The starting design was a 65-residue minibinder that lay against the strands and loops of 2,3,4,5-tetrahydropyridine-2,6-dicarboxylate N-acetyltransferase from Planctomycetota, mainly through its second and third helices. All structures and binding outcomes described here were computational predictions, and none was measured experimentally.

Target sequence: MSFSRLLWKFAEIKRLSFARIRSKWFAVCGAAVGAKCLFGCKSRIDRPWTTKFGTRCVLEPDVWFDVVSDDAEIVVGDHVFIGRGTHLLISDGVSIGDHCLIGDGVVISDHKHNTFSGELIDGQGCSSDRITIGDGVLLCVGSVILQGVHIGEGAIVGPGAVVSQDVKPGSIVGSPPARMLGMREGNV

Starting design: MKKPEDVKSDKEMFAYYREQAKILAKEYGVKNVDLVYKMVLMYVMGGQTERMERILKRLLNHYRD

Here is the predicted structure of the unmutated complex.
């Protein structure tokens, strides 16, 4: 093993140690954080008192809990992995069950949409937009979970899927693969 | 992790990766085989990149026994 490879190995061990220290720091800031959690660098939990983590959760770098309400509720179970750059936009709440795997760049948004055009711009006609994700769910890279969605335990959401309806337990859902719609004239 | 070239359906593909997950779970000492299966699927569906391989190995070690 070259000296450079050995140094890189020690740097990785150091990063894991800091990830554990960061999890304890978020607990000081008001989040409930179970034992043995690892929080990657540049991860951000706004209004951390709204958030609870179970044990052995792993947040990769640049995960953002973008919490816009003091009264929001985010509950994350045990053994949950959240991949790099995943963004939770939460005003009401989300629950994530035990043993979930959330890939890179996933978006989970309970953001209210205007459900009735012609209403006042304040948009107060919407129902609860809470999101629930059952135990053992896999959300693959780049998937999007929209407001009010309930994902049953054990479900698998494929890469890039936009989920706007409930997902049955144990099911596998995905988006269609890319297809050609045409060619540009001249093929530049 | 290798996939037989003659896998012809999604059902066969998922069965293949479930068997690979059993092998990995035993190798790393992870009791929750279904979790390892989801880790393998995350790796495969994430493009089997060097990053996803590092994540797979890290999670297997983190969730050992």
């Amino acid at each position: 093993m070259s000296f450079s490879r050995l140094l890189w190995k020690f740097a990785e061990i150091k990063r894991l140690s800091f990830a554990r220290i960061r999890s304890k720091w978020f607990a000081v800031c008001g989040a409930a954080v179970g034992a043995k959690c690892l929080f990657g660098c540049k991860s951000r939990i706004d209004r951390p008192w709204t958030t609870k983590f179970g044990t052995r959760c792993v947040l990769e770098p640049d995960v953002w809990f973008d919490v816009v309400s003091d009264d929001a509720e985010i509950v994350v179970g045990d053994h949950v992995f959240i991949g790099r750059g995943t963004h939770l936009l939460i005003s009401d709440g989300v629950s994530i069950g035990d043993h979930c795997l959330i890939g890179d760049g996933v978006v989970i948004s309970d953001h209210k949409h205007n459900t009735f055009s012609g209403e006042l711009i304040d948009g107060q006609g919407c129902s609860s937009d809470r999101i629930t994700i059952g135990d053992g769910v896999l959300l693959c890279v780049g998937s999007v979970i929209l407001q009010g969605v309930h994902i049953g335990e054990g479900a698998i959401v494929g890469p890039g899927a936009v989920v706007s309806q409930d997902v049955k337990p144990g099911s596998i859902v995905g988006s269609p693969p890319a297809r050609m719609l045409g060619m540009r004239e001249g093929n530049v | 992790m290798k996939k037989p070239e003659d896998v012809k359906s999604d059902k066969e593909m998922f069965a293949y990766y479930r068997e690979q997950a059993k092998i990995l779970a035993k190798e790393y000492g992870v009791k929750n085989v279904d979790l390892v299966y989801k880790m393998v699927l995350m790796y495969v569906m994430g493009g089997q990149t060097e990053r996803m391989e590092r994540i797979l190995k890290r999670l297997l070690n983190h969730y050992r026994d």

Binder helix 2 covered a largely nonpolar surface formed by target F81, L101, L138, C140, I156 and P159. Helix 3 shared target F81, formed salt bridges with target E60 and D104, and ended beside target R56 and H79. Helix 1 reached target I172 through F14. This design served as the first lead.

## Variant 1: R51M

R51M ranked far lower than the starting design. In helix 3, binder R51 had formed salt bridges with target E60 and D104 while resting against the similarly charged target R84. The variant could not be placed reliably on the target. Methionine cannot pair with either acid, and that loss probably outweighed any relief of repulsion from R84.

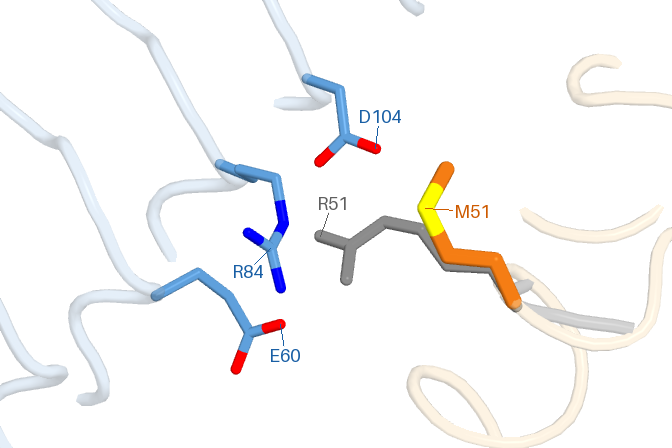
R51M overlaid on the earlier design's pose, with the old side chain in gray, the new one in orange, and target E60, R84 and D104 in blue. Dashes in these pictures mark polar contacts in a single prediction; the text goes by what most predictions agree on, which may be fewer bonds.

## Variant 2: L41G

L41G was predicted to destabilize the complex severely. Binder L41, in helix 2, had only grazed target L138 and I156, yet no dependable binding mode remained without it. Such light contacts hardly explained the size of the effect. Glycine may have weakened the helix or removed support for neighboring side chains.

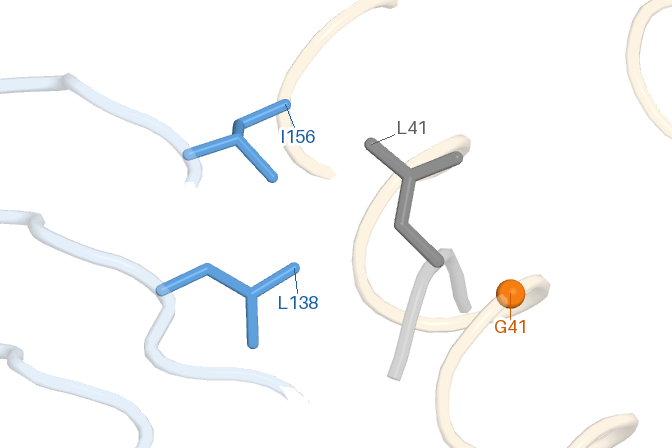
L41G beside target L138 and I156.

## Variant 3: L41K

L41K also ranked far worse than the current lead, still the starting design. Its position on the target was uncertain, but lysine would have brought a charge to where leucine skirted the nonpolar target L138 and I156. Since lysine suits helices, backbone flexibility alone seemed unlikely to explain this position's sensitivity.

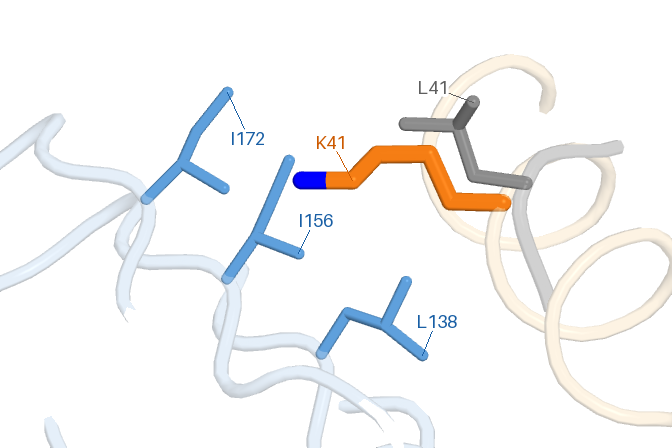
L41K superimposed on the earlier design's pose, with target L138, I156 and I172.

## Variant 4: F14I

With F14I, the design ranked much lower. The ring of binder F14 had rested on target I172, and the variant had no well-defined placement. Isoleucine is hydrophobic too, but it is shorter and branches close to the backbone, so it may have lacked the reach or shape needed from helix 1.

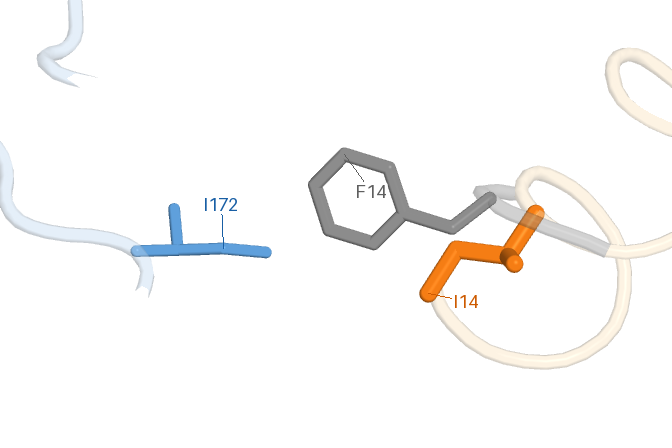
F14I next to target I172.

## Variant 5: H62Y

A large destabilization was predicted for H62Y. Binder H62, near the end of helix 3, had contacted target L38 and V58 and hydrogen-bonded to the backbone of target R56. No trustworthy arrangement emerged with tyrosine, whose longer side chain possibly could not fit against these loops.

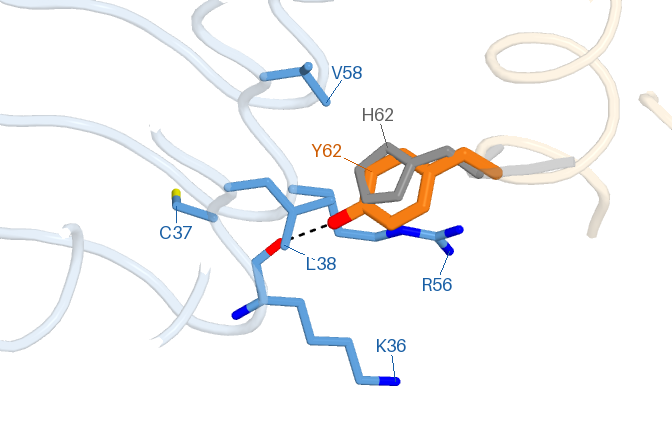
H62Y among target K36, C37, L38, R56 and V58.

## Variant 6: M45V

M45V ranked far below the current lead. Binder M45 had extended from helix 2 to target C140 and P159, whereas the variant's docking was unresolved. Valine was plausibly too short to cover this patch, and it is also less favorable in a helix.

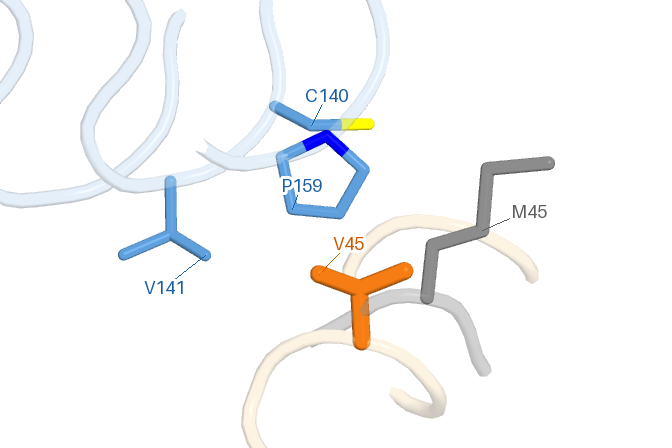
M45V with target C140, V141 and P159.

## Variant 7: M42F

The M42F replacement was predicted to destabilize the complex greatly. Binder M42 had lain against target F81 and L138 in the middle of the interface, and no reliable complex was obtained with phenylalanine. A flexible methionine may have fitted a space that could not accommodate a rigid ring.

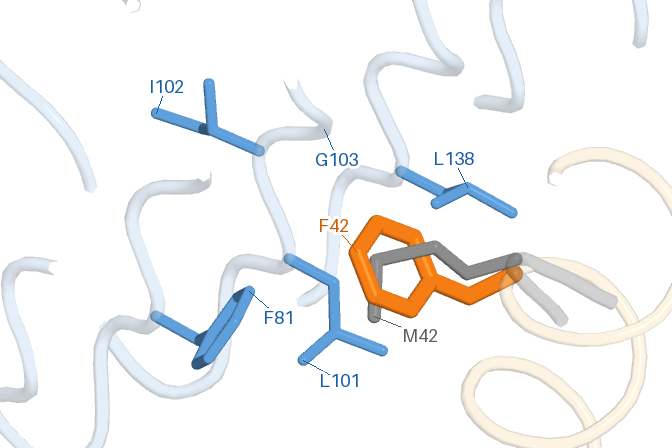
M42F near target F81, L101, I102, G103 and L138.

## Variant 8: Y63W

Y63W ranked worse. Binder Y63, in helix 3, had leaned on target R56 and H79 and hydrogen-bonded to both backbones. Tryptophan kept only the bond to R56, while touching target H79, V80, F81 and L101.

Elsewhere, binder M42 gained contact with target L101 and G103, and binder L59 with target V58. Binder L35 and R51 lost their packing against target H99 and R84, respectively, and binder H62 lost its backbone hydrogen bond to target R56. The added nonpolar contact apparently did not repay these losses.

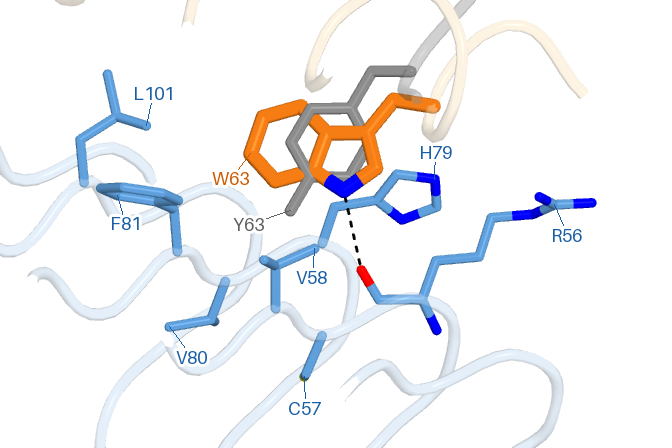
Y63W with target R56, H79, V80, F81, L101 and their neighbors.

## Variant 9: K38E

The charge reversal K38E ranked far lower. From helix 2, binder K38 had stretched across target L101, L138 and I156 and hydrogen-bonded to the backbone of target G136. The variant found no convincing placement. Glutamate is shorter and cannot donate a hydrogen bond to a backbone carbonyl, so it probably served neither role.

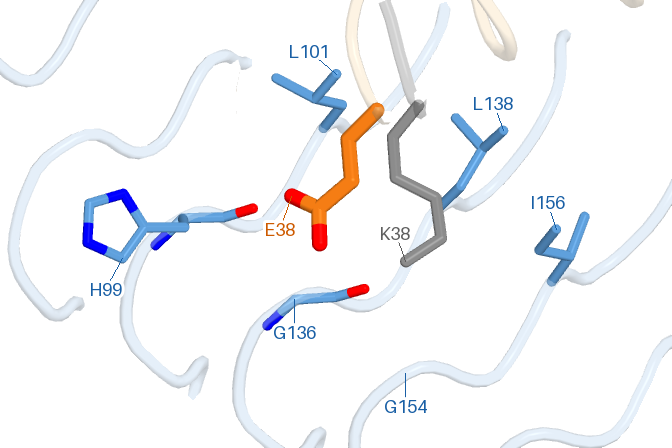
K38E with target H99, L101, G136, L138, G154 and I156.

## Variant 10: L41I

L41I ranked lower, leaving the starting design as the current lead. Isoleucine settled against target L138, whereas leucine had only brushed L138 and I156, so the contacts did not explain the decline. The penalty was milder than with glycine or lysine, suggesting that both nonpolar character and leucine's particular shape mattered.

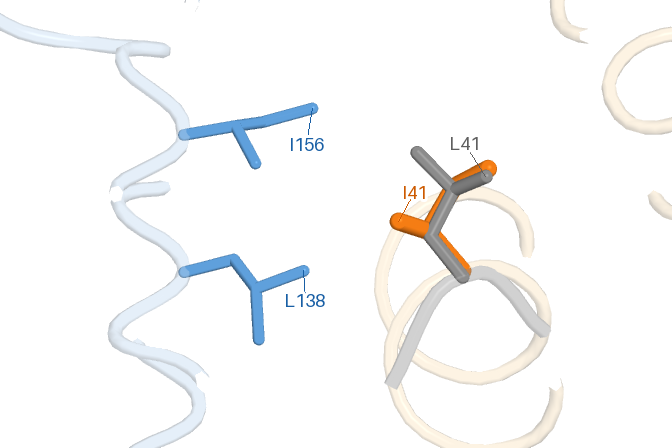
L41I beside target L138 and I156.

## Variant 11: M45F

M45F was predicted to stabilize the complex and became the current lead. Phenylalanine met the same target residues as methionine, C140 and P159. Its broad ring probably covered them more fully, consistent with the poor result for the small valine.

Binder K38 also gained contact with target G136 and G154, including a hydrogen bond to the G154 backbone. Meanwhile, binder L35 loosened from target H99 and L101, and binder H62 lost its hydrogen bond to target R56.

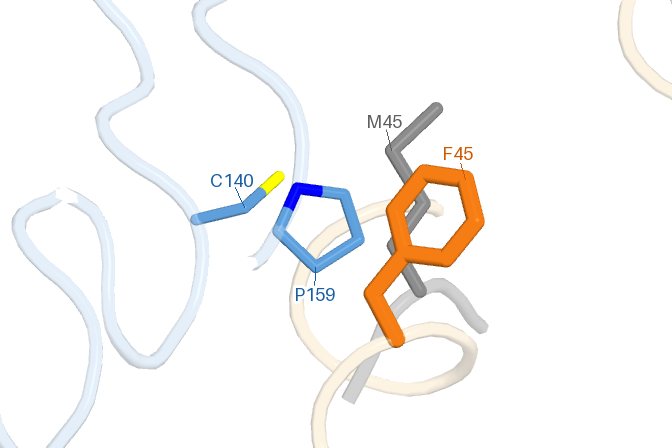
M45F against target C140 and P159.

## Variant 12: L35F

Added to M45F, L35F ranked higher and was carried forward. Binder L35, in helix 2, had been left only skimming target H99 and L101. Phenylalanine engaged both and reached target H79, suggesting that the larger ring filled a gap.

Binder N32 gained contact with target H99, and binder H62 re-engaged target L38 and V58. Packing was lost between binder K38 and target G136 and G154, and between binder L41 and target L138.

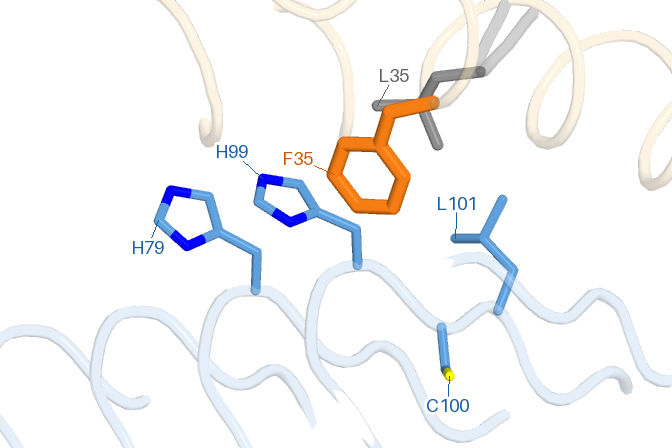
L35F with target H79, H99, C100 and L101.

## Variant 13: Q48G

Q48G ranked about level with the current lead, L35F+M45F, and was not retained. Neither glutamine nor glycine at this binder loop position made a persistent contact with the target, which probably explained the tolerance.

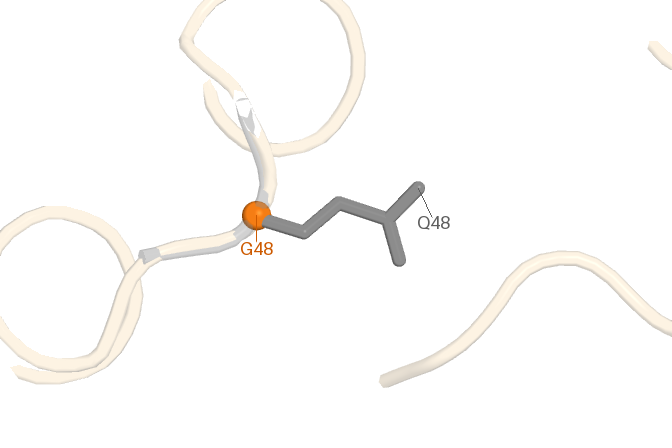
Q48G, with no target residue near enough to be drawn.

## Variant 14: F14Y

F14Y left the ranking essentially unchanged and was not adopted. Tyrosine lay against target I172 as phenylalanine had. Together with F14I, this suggested that the aromatic ring mattered and that an added hydroxyl made little difference.

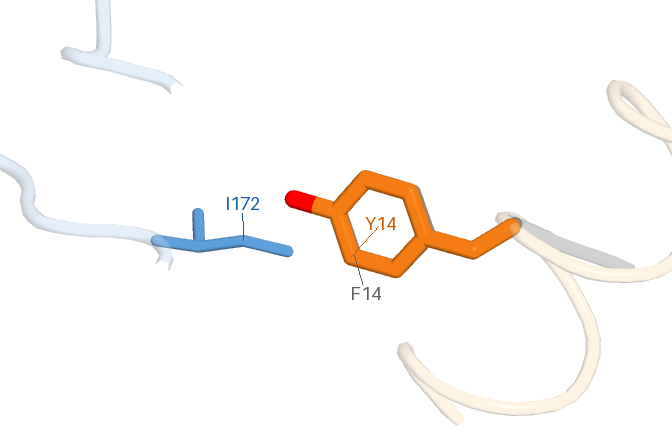
F14Y next to target I172.

## Variant 15: I55V

I55V ranked much the same as the current lead, which was kept. Both side chains touched target F81 from binder helix 3, so the extra carbon of isoleucine appeared dispensable.

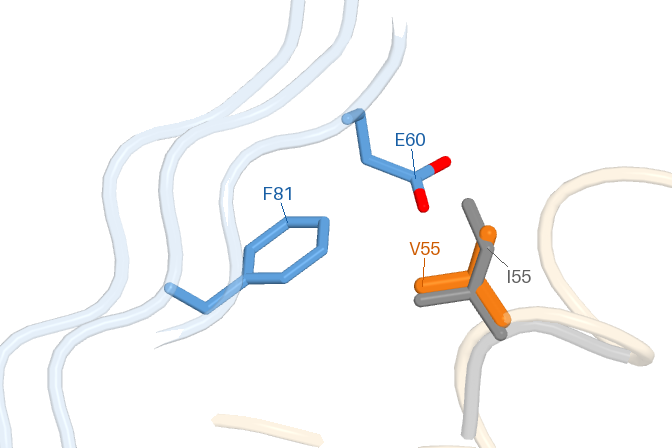
I55V with target E60 and F81.

## The final design and the target's preferences

The best design overall was L35F+M45F. It ranked far better than the starting design, and its interface was predicted with confidence.

Final design: MKKPEDVKSDKEMFAYYREQAKILAKEYGVKNVDFVYKMVLMYVFGGQTERMERILKRLLNHYRD

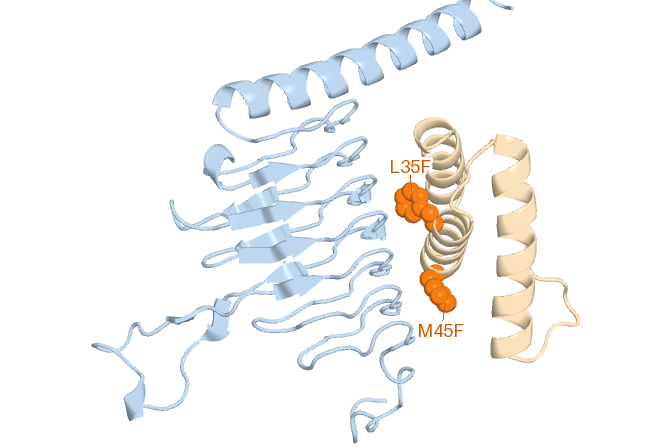
The whole final complex, with the target in pale blue, the binder in pale orange, and side chains that differ from the start as orange spheres.

The predictions favored phenylalanine at both ends of the contact face of binder helix 2, with F35 against target H79, H99 and L101, and F45 against target C140 and P159. Between them, they favored a flexible methionine at 42, leucine at 41, and lysine at 38 to cross the nonpolar surface and bond to the target G136 backbone. Elsewhere on the binder, they preferred an aromatic ring at 14 over target I172, arginine at 51 for target E60 and D104, and histidine at 62 and tyrosine at 63 beside the target R56 loop. Binder N32, M39, R58 and L59 also contacted the target but were never varied.

Glycine at binder position 48 and valine at 55 were tolerated. The predictions disfavored removing or reversing the positive charge at 51 or 38, respectively, placing short branched side chains at 14 or 45, introducing bulkier aromatics at 42, 62 or 63, and every replacement tried for L41, despite its sparse contact with the target.